Mutating a nanobody against a RelE/ParE family toxin

The surface this nanobody covers is made of helices, strands and loops, with hydrophobic side chains lying among charged ones. It belongs to a RelE/ParE family toxin from a type II toxin-antitoxin system of Limosilactobacillus.

The target, possibly a single domain of the toxin: MKNYQIGFRGAAKRDVDNLYQYLIHKFNKQTADKVSGSLKHSIERLSAMPGLGKDAAELSELLAGYRFLPLKRNTVFYRVHDDKQLVEILRIYDNRMDIIAHLLNDR

The starting nanobody: QVQLQESGGGLVQAGSSLRLACAATGSTLSIYLMGWYRQAPGKQRGMVAIITSGGSTYYADSVKGRFTISRDNAKNTVYLQMNSLKPEDTATYYCHALVLYGDDDPNSVRDYWGQGTQVTVSS

Here is the predicted structure of the unmutated complex.
């Protein structure tokens, strides 16, 4: 049963847009559509399974209350608001970045 | 499935060095990150060092400047070089990996843990 709404913080919307533009310039529109579509599909699974990702407290206690979804190329930083049945997407990082530093900075 | 095998623990004097190794074996791997955790008697297990697939590293404050995590990309092996060891570093050290499962559930993430290796630092 899919119950949670997916909400994107402004920074996460920009992350998606920036990824799409990067892929168009690096490769082509077909690749950008495919990769961005796969990312959005993975994020949408959080609607039915908000616990699909990992508890970020396992990396650092400073990240308690946050979750991350490891994917092949990206890491989705999010939190779950059970009282509102909302998954809030905070940021989307490229896995080549310093992921843990970014998680800490962007909480 | 993935198996993690730690090695390199032992009994040493304070000020000494040890190098731990953790070899990941099993299915050909999409490892997201690997790291080292430690647990002393009566304490909670804590993160020591993490290295991501992109090569970025992160350390607990208590070990910064003394410990270095590194990876042999060809062998799915991570190392923890532990210098200037202190009695407070005495613990069971566990290797950890987060592995991406690339079958019919492409967003599945699995934790794997080694059995642990003992490091004992005497005064």
């Amino acid at each position: 049963m899919k119950n949670y709404q997916i909400g994107f913080r402004g920074a996460a919307k920009r992350d998606v847009d920036n990824l799409y533009q990067y892929l168009i310039h690096k490769f082509n529109k077909q690749t950008a559509d495919k990769v961005s579509g796969s990312l959005k599909h993975s994020i949408e699974r959080l609607s039915a399974m908000p616990g699909l990702g990992k508890d970020a407290a396992e990396l650092s206690e400073l990240l308690a209350g946050y979750r991350f979804l490891p994917l092949k190329r990206n890491t989705v930083f999010y939190r779950v608001h059970d009282d509102k049945q909302l998954v809030e997407i905070l940021r989307i990082y490229d896995n080549r970045m310093d992921i843990i530093a970014h998680l800490l900075n962007d909480r | 499935q993935v198996q993690l095998q730690e090695s390199g623990g032992g009994l040493v004097q304070a000020g000494s060095s040890l190098r731990l190794a953790c070899a990941a074996t099993g299915s050909t791997l999409s490892i997201y990150l690997m790291g080292w955790y430690r647990q002393a008697p009566g304490k909670q297990r804590g993160m020591v060092a993490i290295i991501t697939s992109g090569g970025s590293t992160y350390y607990a404050d208590s070990v910064k400047g003394r410990f270095t995590i590194s990876r042999d990309n060809a062998k799915n092996t991570v190392y923890l070089q532990m210098n200037s060891l202190k009695p407070e570093d005495t613990a069971t050290y566990y290797c950890h990996a987060l592995v991406l499962y690339g079958d019919d559930d492409p967003n599945s993430v699995r934790d794997y843990w080694g059995q642990g290796t003992q490091v004992t630092v005497s005064s």

Numbering runs sequentially along each chain and follows no antibody convention. The structures are computed, as is the direction of every binding change, and no measurement confirms them. Each variant is built on and compared with the baseline, the leading design at that point.

What happens when Y32D puts an acid in the binder's CDR1? Result: the predicted effect is strongly negative. The tyrosine rests against target F68 and P70 and hydrogen-bonds to T75, whereas the variant cannot be placed reliably. A short, charged side chain probably suits this largely nonpolar patch poorly.

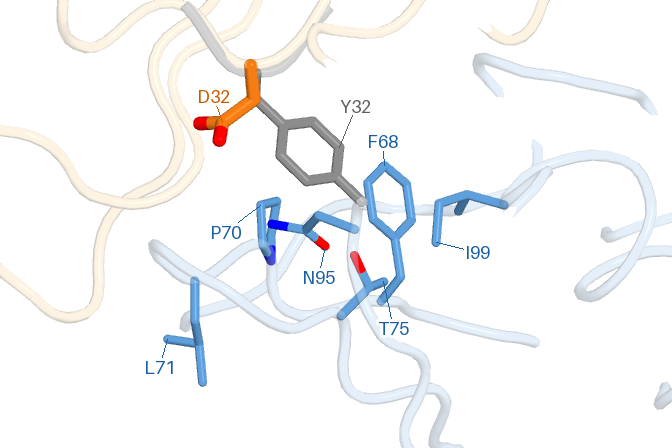
Y32D on the baseline pose near target F68, P70 and T75, with the old side chain gray, the new one orange and target residues blue. Each close-up shows one of several predicted models, with close polar atoms joined by dashes; the text counts only contacts that most of the models share.

How does N107L, in CDR3, fare? Result: predicted affinity is about unchanged. Leucine keeps asparagine's contact with target L52 and adds R45. Binder D104 gains contacts with the target while binder V109 leaves target K54, so gains and losses may cancel.

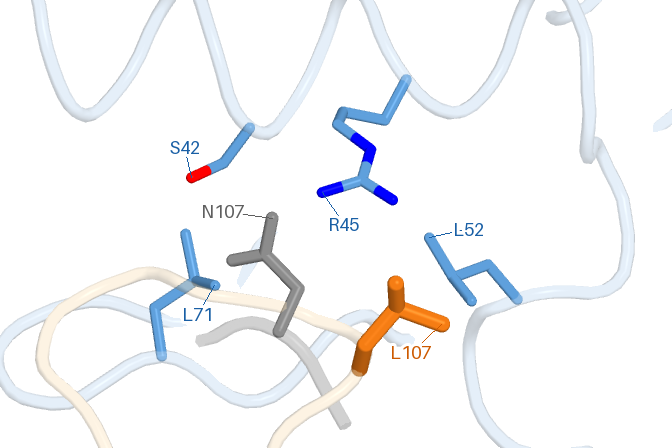
N107L with target S42, R45, L52 and L71.

What about S30D in CDR1 together with G54Y in CDR2? Result: the variant outperforms the baseline in silico. Serine had no lasting contact, but aspartate forms a salt bridge with target K72. Glycine only grazed target N95, while tyrosine lies against both N95 and R96. Either mutation could contribute, and both enter the baseline.

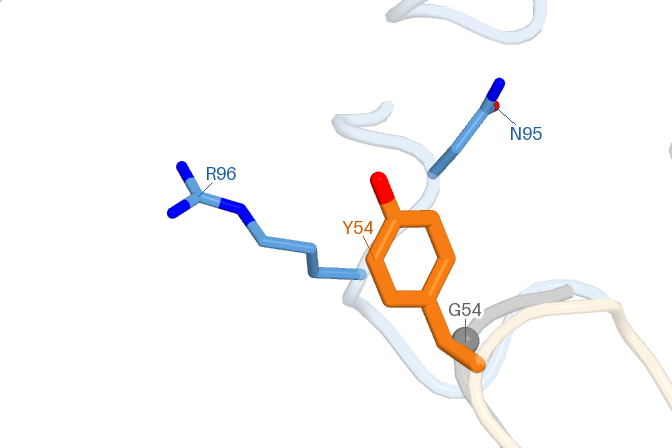
G54Y with target N95 and R96.

What does a positive charge in CDR3, N107R, do? Result: predicted affinity decreases. Asparagine brushes target R45, M49 and L52; arginine finds no stable partner, and binder D30 loses its bridge to target K72. Repulsion from this basic region is a plausible cause.

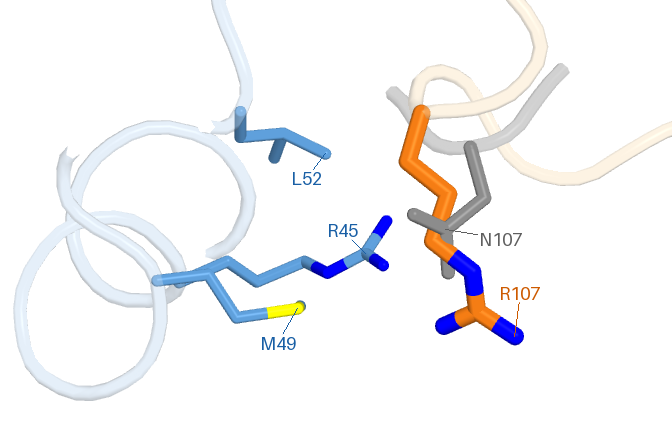
N107R with target R45, M49 and L52.

What if Y54F removes the hydroxyl from the new CDR2 tyrosine? Result: the predicted effect is neutral. Phenylalanine covers target N95 and R96 as tyrosine does, suggesting that the hydroxyl adds little. The baseline keeps tyrosine.

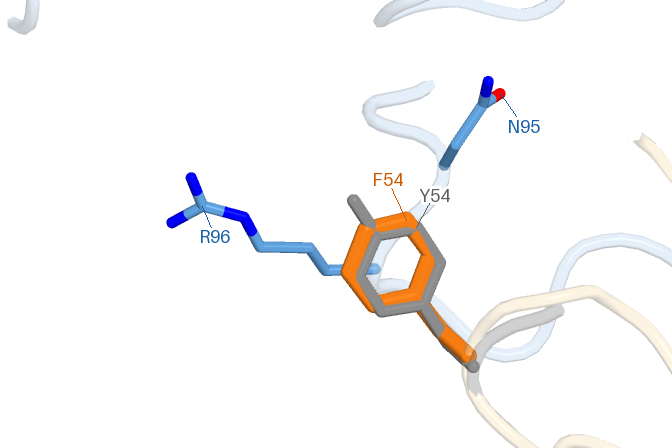
Y54F with target N95 and R96.

And the same exchange elsewhere in CDR2, Y58F? Result: the variant matches the baseline in silico. The ring loses target S60 but stays against the hydrophobic helix residues I100 and L104, which presumably have no need of a hydroxyl.

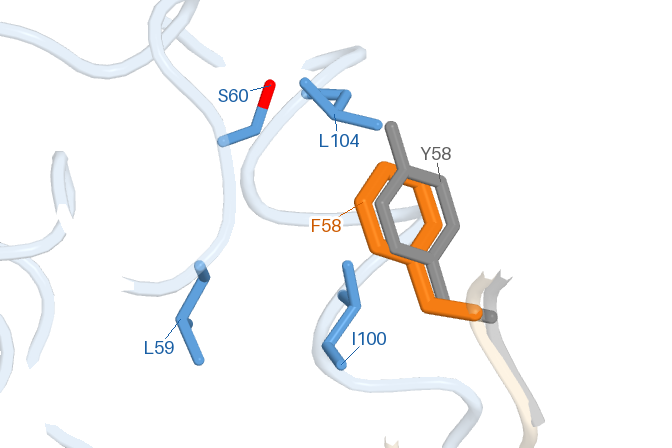
Y58F with target L59, S60, I100 and L104.

How does Y32F fare alongside D111Y in CDR3? Result: predicted affinity decreases sharply. No dependable binding geometry emerges. Phenylalanine lacks the hydroxyl that bonds to target T75, and tyrosine lacks the charge that pairs binder D111 with target K54. Either loss, or both, could be responsible.

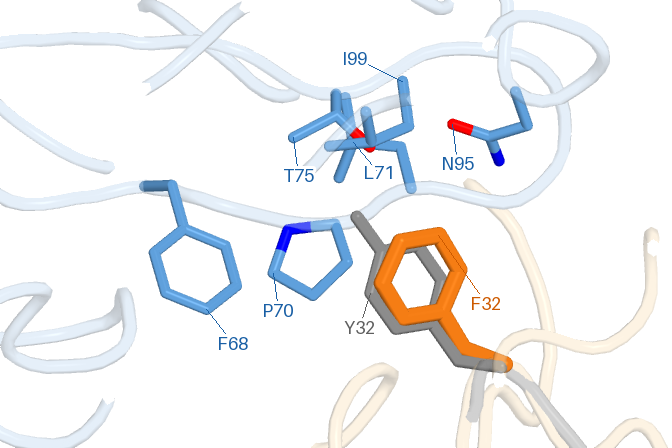
Y32F with target F68, P70 and T75.

What follows when Y54L trades the CDR2 ring for a branched chain? Result: the variant underperforms in silico. Leucine touches target R96 but loses N95. Since tyrosine and phenylalanine both reach the pair, a broad, flat ring seems the better shape.

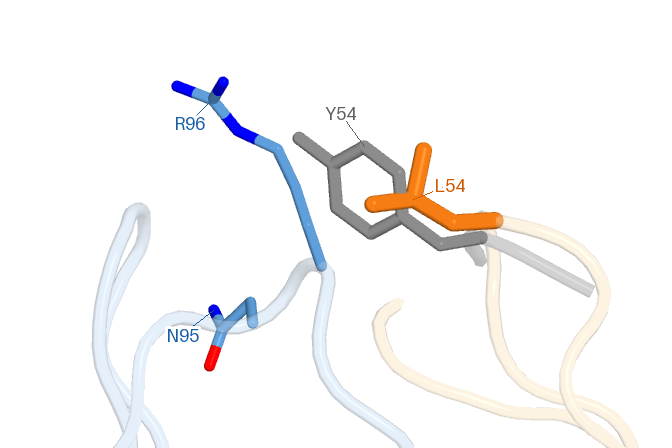
Y54L with target N95 and R96.

What does an aromatic residue bring to CDR3 in N107Y? Result: there is little change in predicted affinity. Tyrosine only skims target R45 and gives up asparagine's faint contacts with M49 and L52. Its extra bulk finds no evident use.

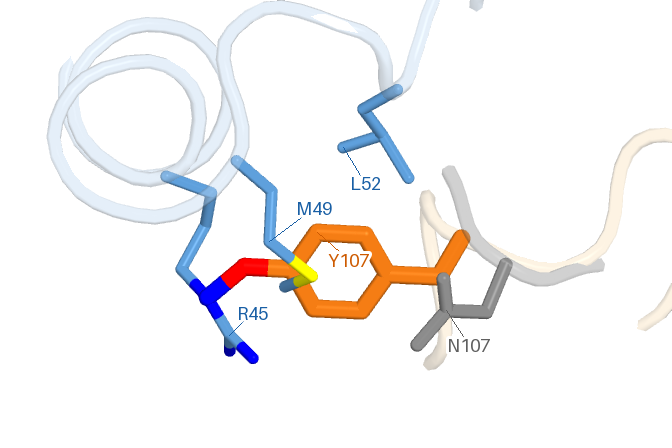
N107Y with target R45, M49 and L52.

How does a flexible hydrophobic side chain do in CDR1, with Y32M? Result: the variant underperforms by a wide margin in silico. Its placement on the target is uncertain. Methionine offers neither a ring for target F68 and P70 nor a hydroxyl for T75, so hydrophobicity alone appears insufficient.

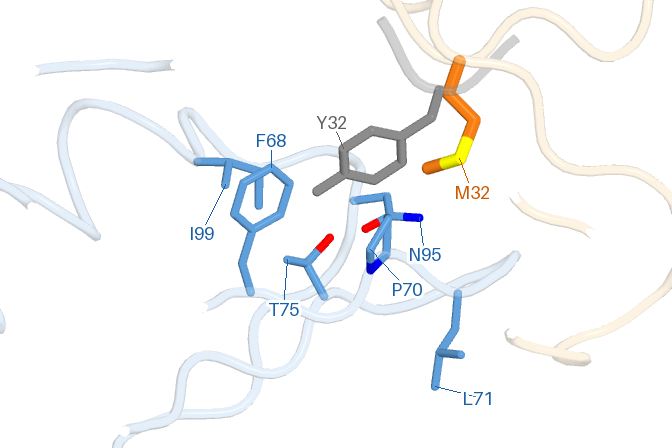
Y32M with target F68, P70 and T75.

And a compact one, Y32V? Result: the predicted effect is heavily negative. Again the complex has no trustworthy arrangement. Valine is probably too short to cover target F68 and P70, and its side chain cannot hydrogen-bond to T75.

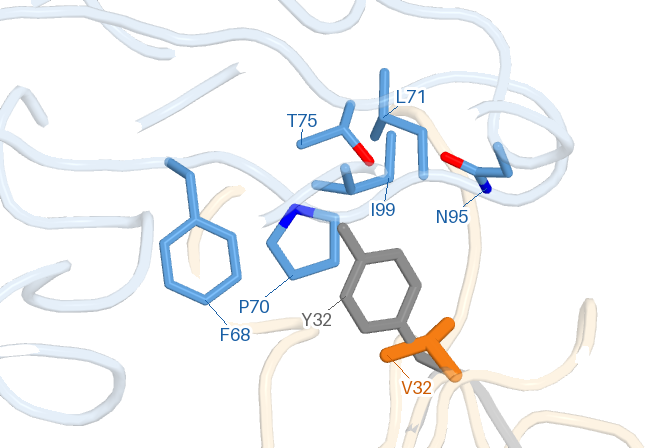
Y32V on the baseline pose, with target F68, P70 and T75.

What happens when CDR3 receives both D105E and V109P? Result: predicted affinity decreases steeply. The binder sits differently, and neither new residue holds on to the target, so the salt bridge to target R45 and the valine's contact with P70 are gone. Proline may constrain the loop, but its effect cannot be separated from that of the longer acid.

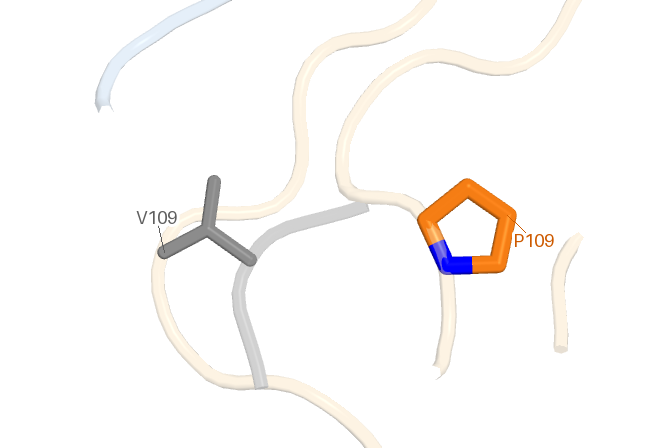
V109P with the old binder superposed on the variant's pose and no target residue near enough to draw.

Where does N107V lead? Result: the predicted effect is positive. In place of asparagine's glancing contacts, valine sits against target K72, and its backbone hydrogen-bonds to R45. The backbone of binder G102 also bonds to target K72, although binder D105 loses its bridge to R45. Valine's compact, beta-branched shape may settle the loop in a way that leucine, tyrosine and arginine do not. N107V joins the baseline.

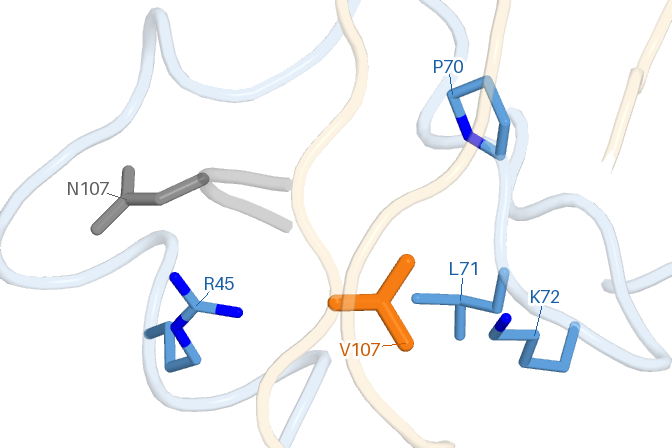
N107V with target R45, P70, L71 and K72, the old binder superposed on the variant's pose.

What does lengthening a CDR3 acid by one carbon, D111E, do? Result: the variant underperforms the baseline in silico. Both acids form a salt bridge with target K54 and lie near the like charge of target E58. The contacts do not explain the difference.

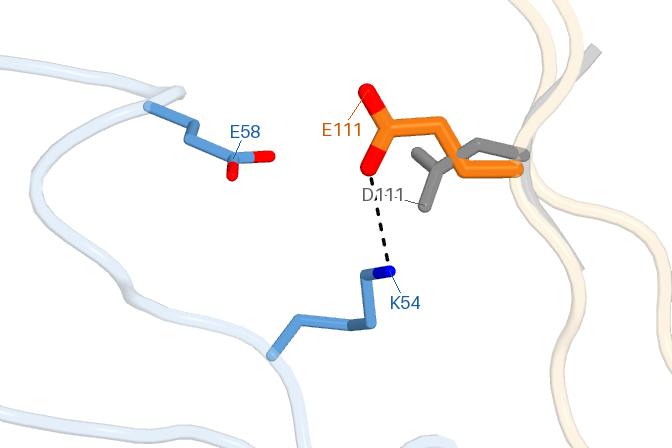
D111E with target K54 and E58.

How is a larger ring received in CDR1, with Y32W? Result: the predicted effect is severely negative. The variant finds no convincing position. Tryptophan may be too bulky beside target F68 and P70, and it cannot reproduce tyrosine's hydroxyl at T75.

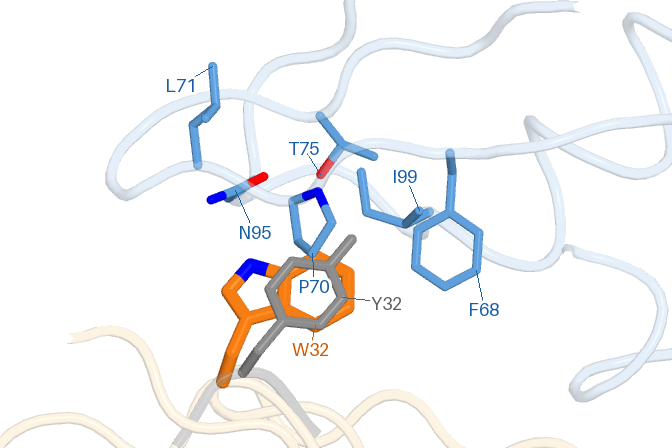
Y32W with target F68, P70 and T75.

What about a smaller, more polar ring in CDR2, Y58H? Result: predicted affinity holds roughly steady. Histidine keeps target I100 and loses L104, apparently at little cost. Tyrosine stays in the baseline.

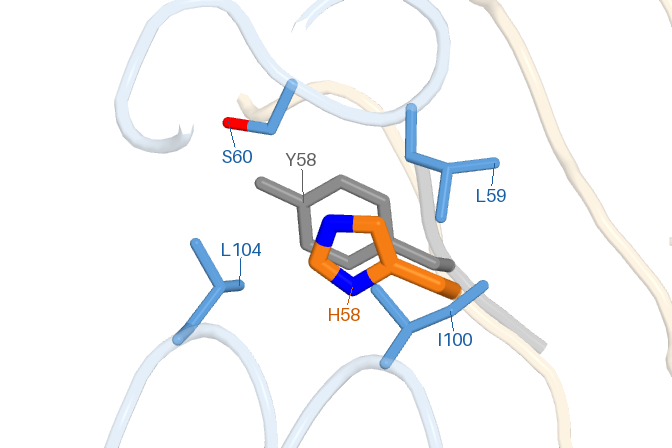
Y58H with target L59, S60, I100 and L104.

What comes of combining Y32G with D111E? Result: the variant underperforms badly in silico. It cannot be positioned with any certainty. Glycine removes the whole side chain that met target F68, P70 and T75. D111E alone does less harm and retains its bridge to target K54, so the missing tyrosine probably accounts for the further drop.

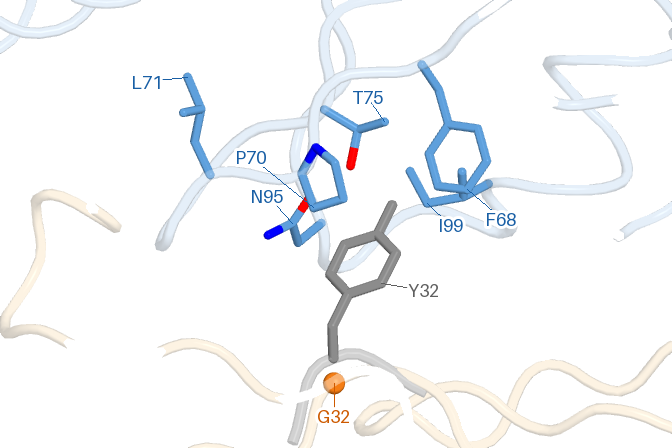
Y32G on the baseline pose, with target F68, P70 and T75.

What happens when P106D replaces a CDR3 proline with an acid? Result: predicted affinity increases. Proline scarcely reaches target R45, but aspartate forms a salt bridge with it, while neighbouring binder D105 gains hydrogen bonds to target S38 and H41. The opposite charge and a freer backbone may both help the loop fit this helix. P106D is carried forward.

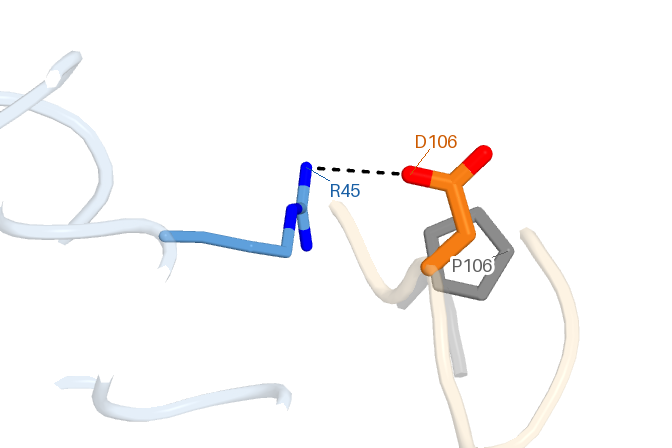
P106D with target R45.

What does S56A, in CDR2, change? Result: the predicted effect is negligible. Alanine rests against target D98 just as serine does, so the hydroxyl seems dispensable. The baseline retains serine.

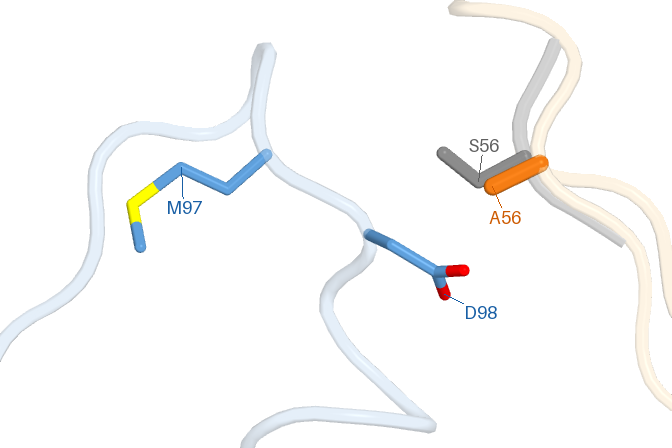
S56A with target M97 and D98.

The best design overall carries S30D, G54Y, P106D and N107V. Its modelled interface is confident, and it far outperforms the starting nanobody in silico.

The final sequence: QVQLQESGGGLVQAGSSLRLACAATGSTLDIYLMGWYRQAPGKQRGMVAIITSYGSTYYADSVKGRFTISRDNAKNTVYLQMNSLKPEDTATYYCHALVLYGDDDDVSVRDYWGQGTQVTVSS

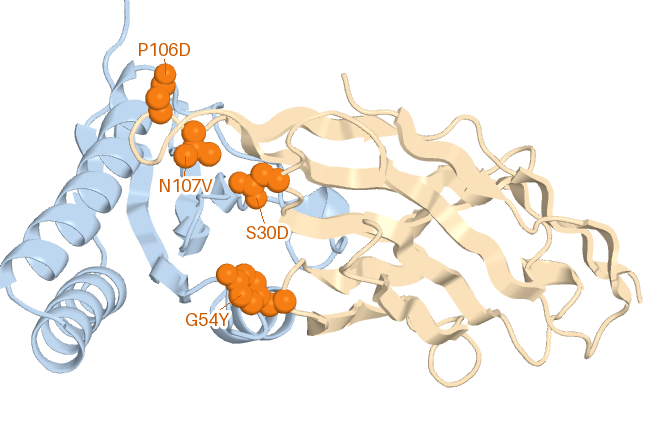
The final complex, with the target pale blue, the binder pale orange and side chains that differ from the start as orange spheres.

What does this target want from a binder? The predictions favor tyrosine at binder position 32, with its ring against target F68 and P70 and its hydroxyl at T75. Every variant that replaces it fares far worse, though phenylalanine and glycine appear only alongside another mutation.

They also favor aspartates at binder positions 30, 106 and 111, facing target K72, R45 and K54 respectively, with the caveat that D30 arrives together with Y54. Binder position 54 prefers an aromatic ring across target N95 and R96, and position 107 a compact valine beside target L71 and K72. Binder position 58 accepts tyrosine, phenylalanine or histidine against target I100, and position 56 serine or alanine. Binder Y37, I50, L98 and L100 also contact the target, but their preferences are untested.

Besides replacing Y32, the changes the predictions disfavor in the binder are arginine at 107, leucine at 54, glutamate at 111 and the pairing of D105E with V109P.